A leucine on one helix of the target, an ADP-ribosyl-(dinitrogen reductase) hydrolase from Burkholderiales, was contacted by four side chains of the starting design, a 126-residue nanobody. All structures and binding outcomes described here were predicted by a model, not measured.

Target sequence: MLVISEKIRQKIGDPSHGSVTDREVRECFLNRCGRVVCDDREEHRTDPATVWFVAETHVGRLLKIVYVEDEENIYLKTAYPATKTIQDIFDLHGN

Starting nanobody: QVQLVESGGGPVEAGGSLRLSCAASGRTLSRYSIAWFRQAPGKEREFLSVLFLFVDMTSIADSVKGRFTMSRDPAKITVYLQMNGLKPEDTAVYYCAAVKDLNYREAFLEELYDDWGQGTQVTVSS

Here is the predicted structure of the unmutated complex.
């Protein structure tokens, strides 16, 4: 199941963070291509690893979605509008 | 692999209502999409609706929008199709089907679904 905590929901919904809604995140998971990028730029990698992807909402809003996954659930870590730079990284390194 | 069992079909008068159930069992069900299809005599199988369990979202075919709704029991993996305003044209065998990791835009394609129930007959009399 996709899990979005109240803390995460408030963070991504903040106008300074891009005003991303719970529904928009769920739409991006439905529209994802299946490729992800591991966030290995952090000195402290998690187990399970933090990964991200770029996808559109149903109306074409392009978002970066960051999550971790265990055996049963996916936990959203953050989401915000994808910049051109983020899109280029995803296109080049997504696996 | 998912096992699917439909129930709740039967005879009903035009204008009436039925609620179909699809009991799903298997491991990692949260990654699955569960859909309803129907097949009327002499016709191709028709997509009706899909539930994406992972994100708890539904989509429904335009042909039945406003009359049919899809829901689930959060305590069990049982999926429902509520059918209202039934017409003789709704007479068909109704199937539930499941597939893992379904693309949203391809949900209507019956060939993508790996697991199917045996079907339940709905017969709408005039």
């Amino acid at each position: 199941m996709l899990v979005i905590s109240e803390k995460i929901r408030q963070k991504i919904g903040d106008p300074s963070h891009g005003s991303v809604t719970d529904r928009e995140v769920r739409e991006c998971f439905l529209n994802r291509c299946g490729r992800v990028v591991c966030d290995d730029r952090e000195e402290h990698r998690t187990d399970p690893a933090t990964v991200w992807f770029v996808a559109e909402t149903h109306v074409g809003r392009l978002l970066k979605i960051v999550y971790v996954e265990d055996e049963e659930n996916i936990y959203l870590k953050t989401a915000y509008p994808a910049t051109k730079t983020i899109q280029d990284i995803f296109d080049l390194h997504g696996n | 692999q998912v096992q699917l069992v439909e129930s709740g079909g039967g005879p009903v008068e035009a204008g009436g209502s039925l609620r179909l159930s699809c009991a799903a069992s298997g491991r990692t069900l949260s990654r699955y999409s569960i859909a309803w299809f129907r097949q009327a005599p002499g016709k191709e199988r028709e997509f009706l609706s899909v539930l994406f369990l992972f994100v708890d979202m539904t989509s429904i075919a335009d042909s039945v929008k406003g009359r049919f709704t899809m829901s689930r029991d959060p305590a069990k993996i049982t999926v429902y199709l509520q059918m209202n305003g039934l017409k003789p044209e709704d007479t068909a065998v109704y199937y539930c089907a499941a597939v893992k990791d379904l693309n949203y835009r391809e949900a209507f394609l019956e060939e993508l679904y790996d697991d199917w129930g045996q079907g339940t007959q709905v017969t709408v009399s005039s």

That residue, target Leu30, lay against the nanobody's Phe52, Val55 and Met57 in CDR2 and Tyr104 in CDR3. Numbering is sequential along each chain, and residues belong to the nanobody unless assigned to the target.

The first mutant, with arginine in place of Lys100 and isoleucine in place of Tyr104, pushed predicted binding upward. Position 100 had no steady target contact before or after. Ile104 gave up the tyrosine's packing against target His58 but stayed on target Leu30, adding a hydrogen bond between their backbones, perhaps because a smaller side chain let CDR3 approach. CDR1 also gained contacts, and the pair was retained in the incumbent, the best design so far.

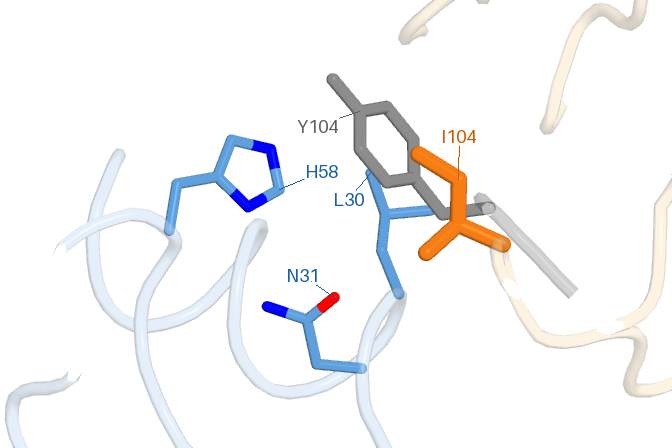
Isoleucine (orange) in place of Tyr104 (gray), beside target Leu30, Asn31 and His58 (blue). Here and below, any dashes link polar atoms that lie close in one sampled model; some don't hold up in repeat predictions, and the text doesn't count them.

Threonine in place of Asn103 with proline in place of Arg105 gave a predicted loss of binding relative to the incumbent. The original CDR3 residues had hydrogen-bonded to the target backbone at Arg32 and Asn31, respectively. The mutant could not be placed reliably, but proline lacks arginine's hydrogen-bond donors and may also have constrained the loop.

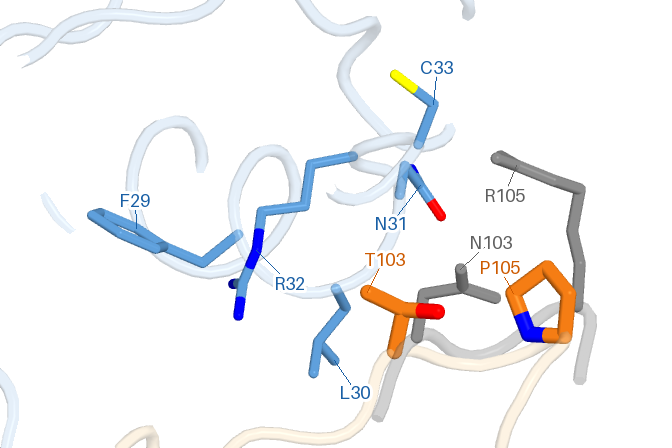
Threonine and proline at 103 and 105, with target Asn31 and Arg32.

Computed against the incumbent, tyrosine in place of Phe54 with arginine in place of Asp101 left binding about level, and neither was kept. In CDR2, Tyr54 preserved the backbone bond to target Leu2 but lost packing against target Phe29. In CDR3, Arg101 turned a salt bridge with target Arg32 into a meeting of like charges, possibly offset by its new bridge to target Glu69.

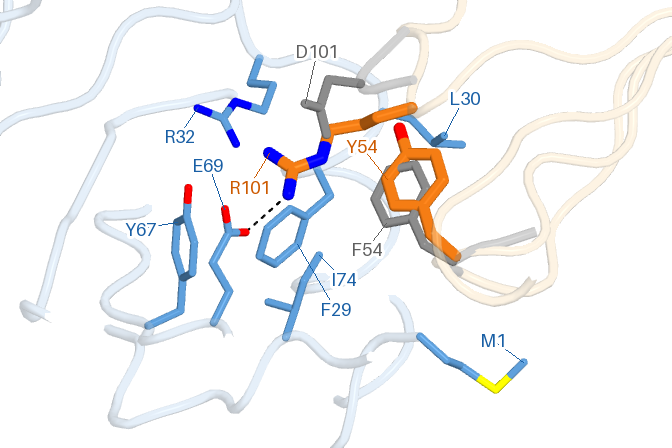
Tyrosine and arginine at 54 and 101, with target Phe29, Arg32 and Glu69.

Bearing tyrosines in place of Thr28 and Ser30, lysine in place of Arg31 and aspartate in place of Asn103, the nanobody was predicted to bind far less strongly. In CDR1, Thr28 had rested on target Glu71, Ser30 had bonded to the target backbone at Met1 and Glu72, and Arg31 had formed a salt bridge with target Glu69 and a hydrogen bond to the backbone of target Asp70. No dependable complex emerged; bulky rings and lysine's single amino group may have suited this network poorly.

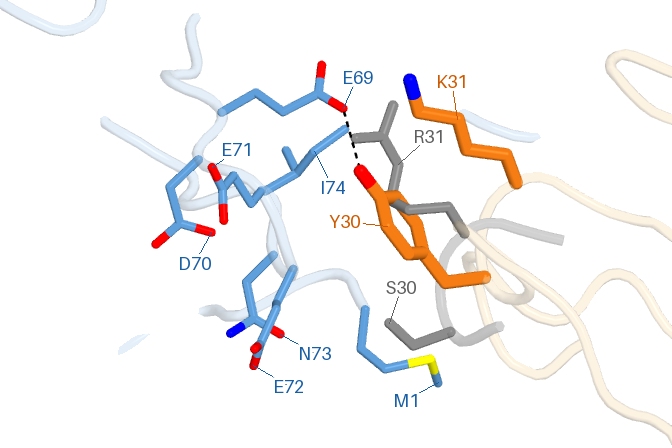
Tyrosine and lysine at 30 and 31, with target Met1 and Glu69 to Ile74.

For glutamine in place of Met57 with tyrosine in place of Asp101, the model expected binding to fall sharply and left the pose uncertain. Met57 had packed against target Arg26 and Leu30. Because losing the Asp101 salt bridge had been tolerated earlier, a polar amide on this greasy patch seemed the likelier cause, although it was not isolated.

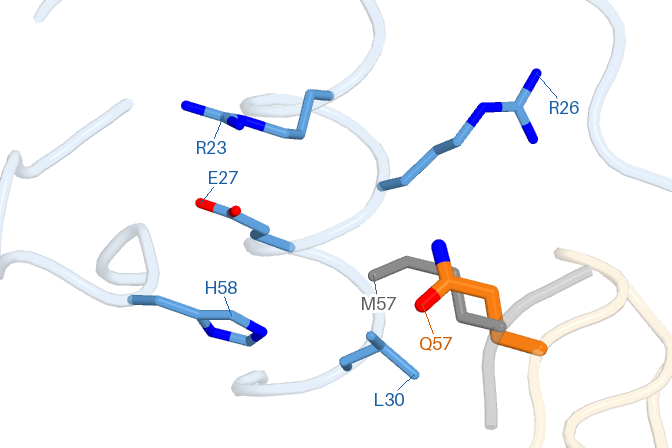
Glutamine in place of Met57, with target Arg26 and Leu30.

Tryptophans in place of Ser30 and Leu53 drove predicted binding steeply downward, with no trustworthy pose. Leu53 in CDR2 had only grazed target Met1, whereas Ser30 had both packed and bonded there, so an indole may have been too large for the serine's site.

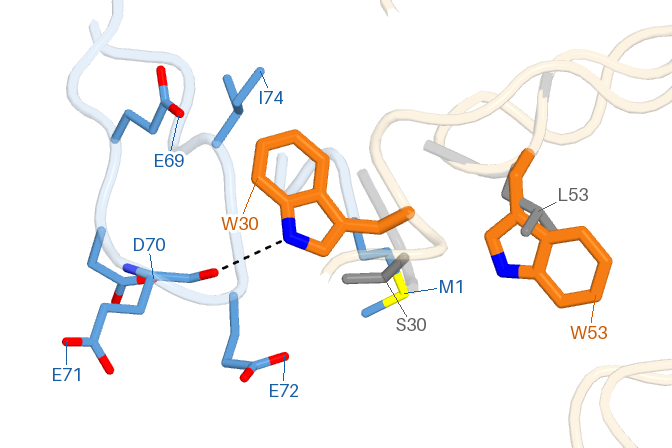
Tryptophans at 30 and 53, with target Met1 and Glu72.

The next mutant combined tryptophan in place of Phe54, valine in place of Leu102, arginine in place of Ile104 and proline in place of Glu110, and the result was a predicted loss of binding. Its interface was unresolved. Leu102 and Glu110 had lacked steady target contacts, so suspicion fell on the larger ring near target Phe29 or the charge beside target Leu30.

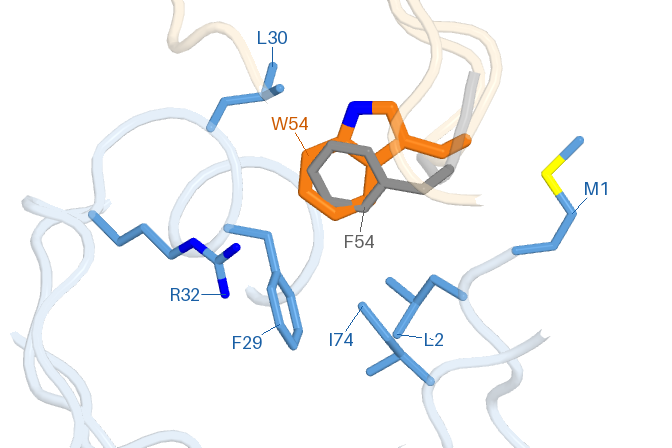
Tryptophan in place of Phe54, with target Leu2 and Phe29.

The computed outcome for serine in place of Thr28 with isoleucine in place of Phe52 was strongly negative for binding. Both side chains shrank, which may have thinned their packing against target Glu71 and Leu30, respectively, although no reliable structure confirmed this.

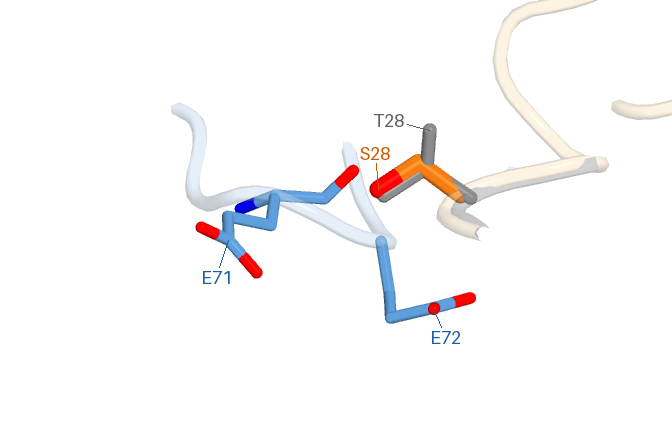
Serine in place of Thr28, laid onto the incumbent's pose beside target Glu71 and Glu72.

Carrying valines in place of Arg31 and Met57, the nanobody bound much less strongly in the model and had no well-defined pose. A short, uncharged valine could not reproduce the salt bridge to target Glu69, and probably lacked methionine's reach toward target Arg26 and Leu30.

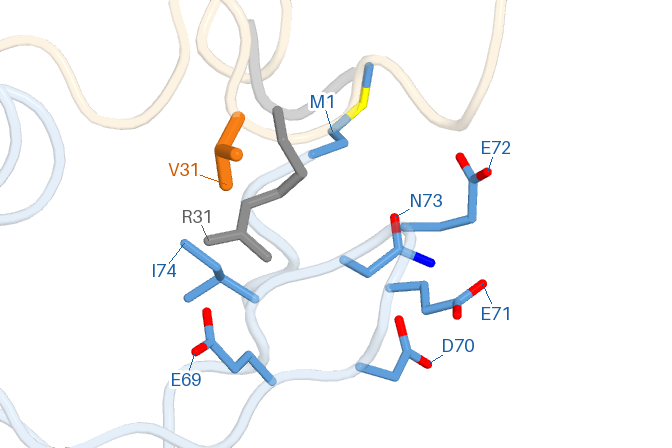
Valine in place of Arg31, laid onto the incumbent's pose beside target Glu69 to Ile74.

For arginine in place of Thr28, asparagine in place of Ser30, histidine in place of Arg31 and isoleucine in place of Asn103, binding was expected to fall steeply. The new contacts could not be established, but histidine was probably too short for arginine's partners, and isoleucine's side chain could not bond to the backbone of target Arg32.

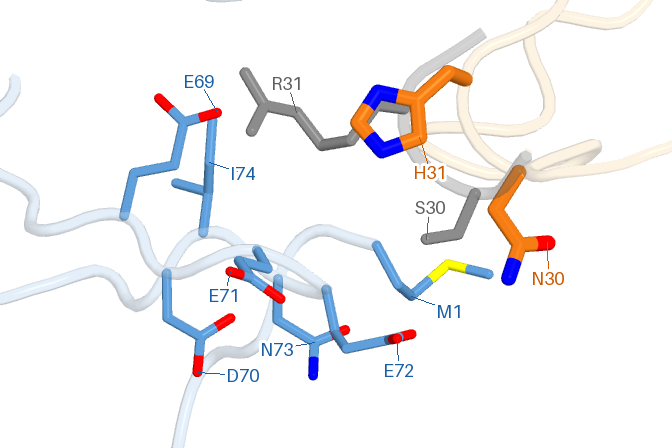
Asparagine and histidine at 30 and 31, with target Met1, Glu69 and Asp70.

Histidine in place of Arg27 with asparagine in place of Ser30 pushed predicted binding downward. Position 27 lost its salt bridge to target Glu71, while Asn30 still touched target Met1 but made none of the serine's hydrogen bonds. Unchanged Arg31 also lost its contacts with target Asp70, Glu72 and Ile74, suggesting that the CDR1 interactions supported one another.

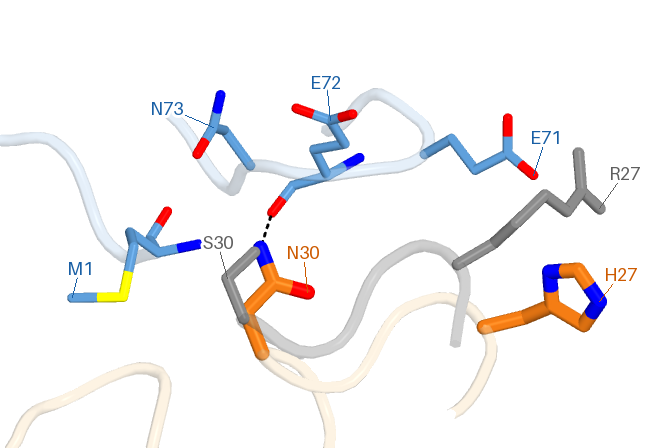
Histidine and asparagine at 27 and 30, with target Met1, Glu71 and Glu72.

With threonine in place of Asn103, proline in place of Glu110, glycine in place of Glu111 and arginine in place of Leu112, the result was a predicted gain in binding over the incumbent. Thr103 packed against target Arg32 instead of bonding to its backbone, and the backbone of Asp101 gained a hydrogen bond to that arginine. Positions 110 to 112 made no steady target contact either way, but might have altered the shape or charge of CDR3. All four were carried forward.

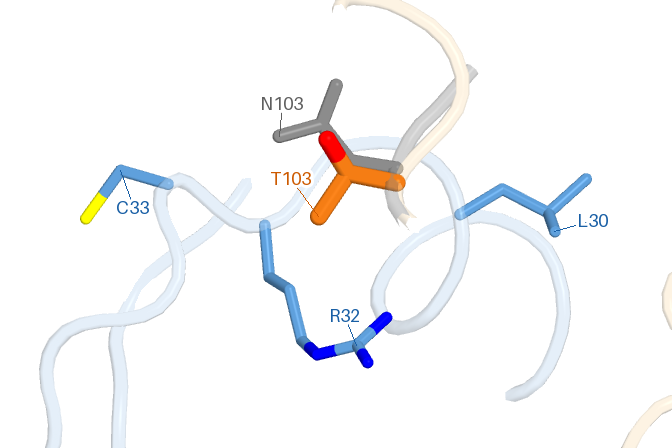
Threonine in place of Asn103, with target Leu30, Arg32 and Cys33.

Computed against this incumbent, serine in place of Thr28 with tyrosine in place of Arg31 was strongly negative for binding. Thr28 had packed against target Glu71 and Glu72, whereas serine merely brushed the former. Tyr31 packed broadly and bonded to the target backbone, but lost the salt bridge to target Glu69. Added packing apparently could not make up for the missing charge and methyl group beside this acidic loop.

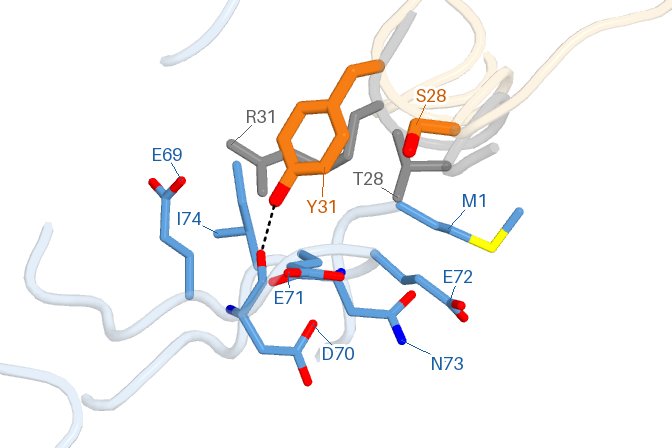
Serine and tyrosine at 28 and 31, with target Glu69 to Ile74.

Bearing tyrosine in place of Leu102 and leucine in place of Thr103, the nanobody was predicted to bind far more weakly, in an uncertain orientation. Both original residues had touched target Arg32, Leu102 only faintly, and larger side chains may have crowded it.

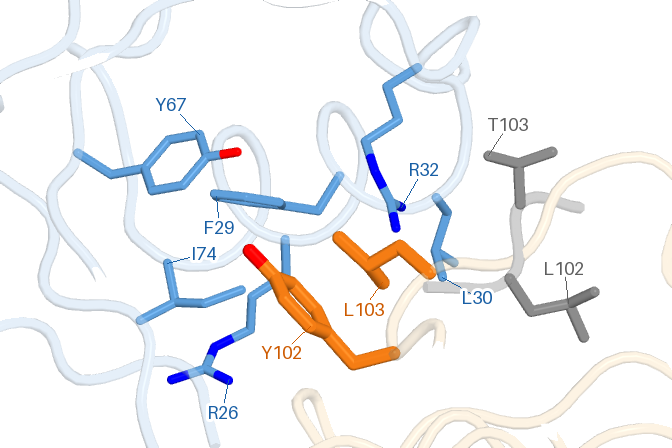
Tyrosine and leucine at 102 and 103, laid onto the incumbent's pose near target Leu30 and Arg32.

For glycine in place of Val99 with arginine in place of Leu109, the model expected binding to rise, and both entered the incumbent. Neither CDR3 position engaged the target steadily before or after, so the contacts did not explain the gain.

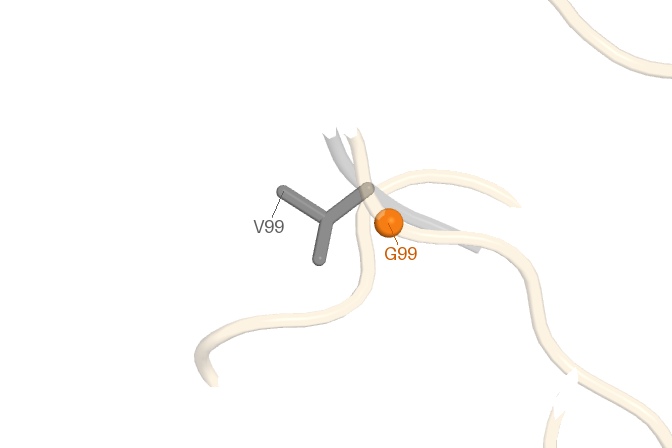
Glycine in place of Val99, with no target residue close enough to draw.

Proline in place of Leu102, serine in place of Thr103, tyrosine in place of Ile104 and glycine in place of Ala107 sent predicted binding sharply downward. Positions 102 and 103 lost touch with target Arg32, and 107 remained unengaged. Tyr104 packed against target Leu30 without the backbone bond, as in the starting design, consistent with isoleucine fitting better there.

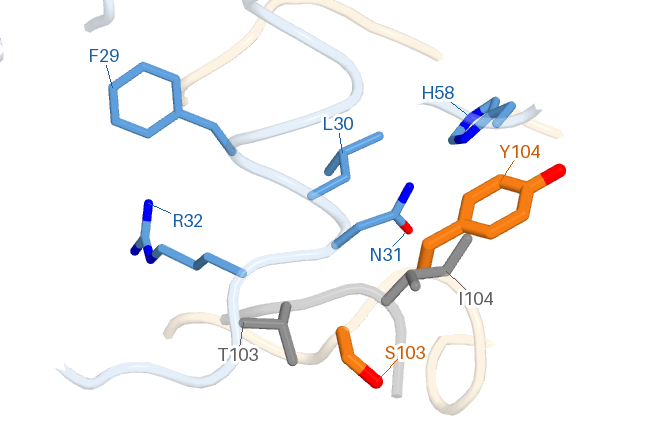
Serine and tyrosine at 103 and 104, with target Leu30, Arg32 and His58.

The best design overall therefore carried Gly99, Arg100, Thr103, Ile104, Arg109, Pro110, Gly111 and Arg112, all in CDR3. It was predicted to bind far better than the start, with moderate confidence in its interface.

Final nanobody: QVQLVESGGGPVEAGGSLRLSCAASGRTLSRYSIAWFRQAPGKEREFLSVLFLFVDMTSIADSVKGRFTMSRDPAKITVYLQMNGLKPEDTAVYYCAAGRDLTIREAFRPGRYDDWGQGTQVTVSS

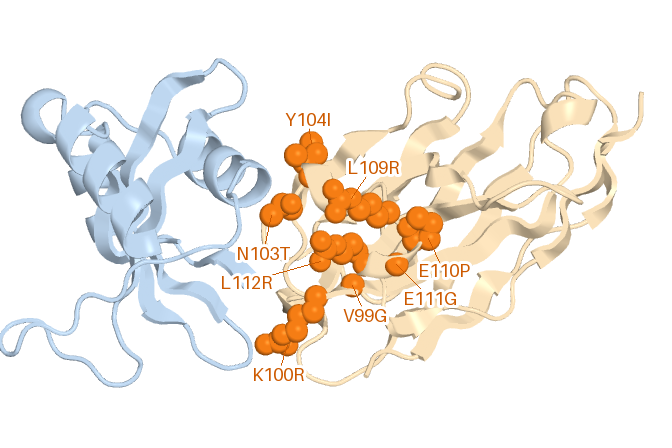
The final complex, with the target pale blue, the nanobody pale orange and side chains differing from the start as orange spheres.

Because replacements always came in groups, preferences at single positions remained inferences. Around target Leu30 and Phe29, the predictions favored hydrophobic side chains: Phe52, Phe54, Val55, the long Met57 and Ile104, with backbone hydrogen bonds from positions 54, 55 and 104. At the target's acidic loop and amino terminus, they favored arginines at 27 and 31, threonine at 28 and a small, hydrogen-bonding serine at 30. Beside target Arg32, they favored a compact residue such as Thr103. They disfavored mutants that enlarged Ser30, removed either CDR1 arginine, put polar groups at 57 or 104, shortened Phe52 or Met57, or introduced bulk or proline within positions 102 to 105.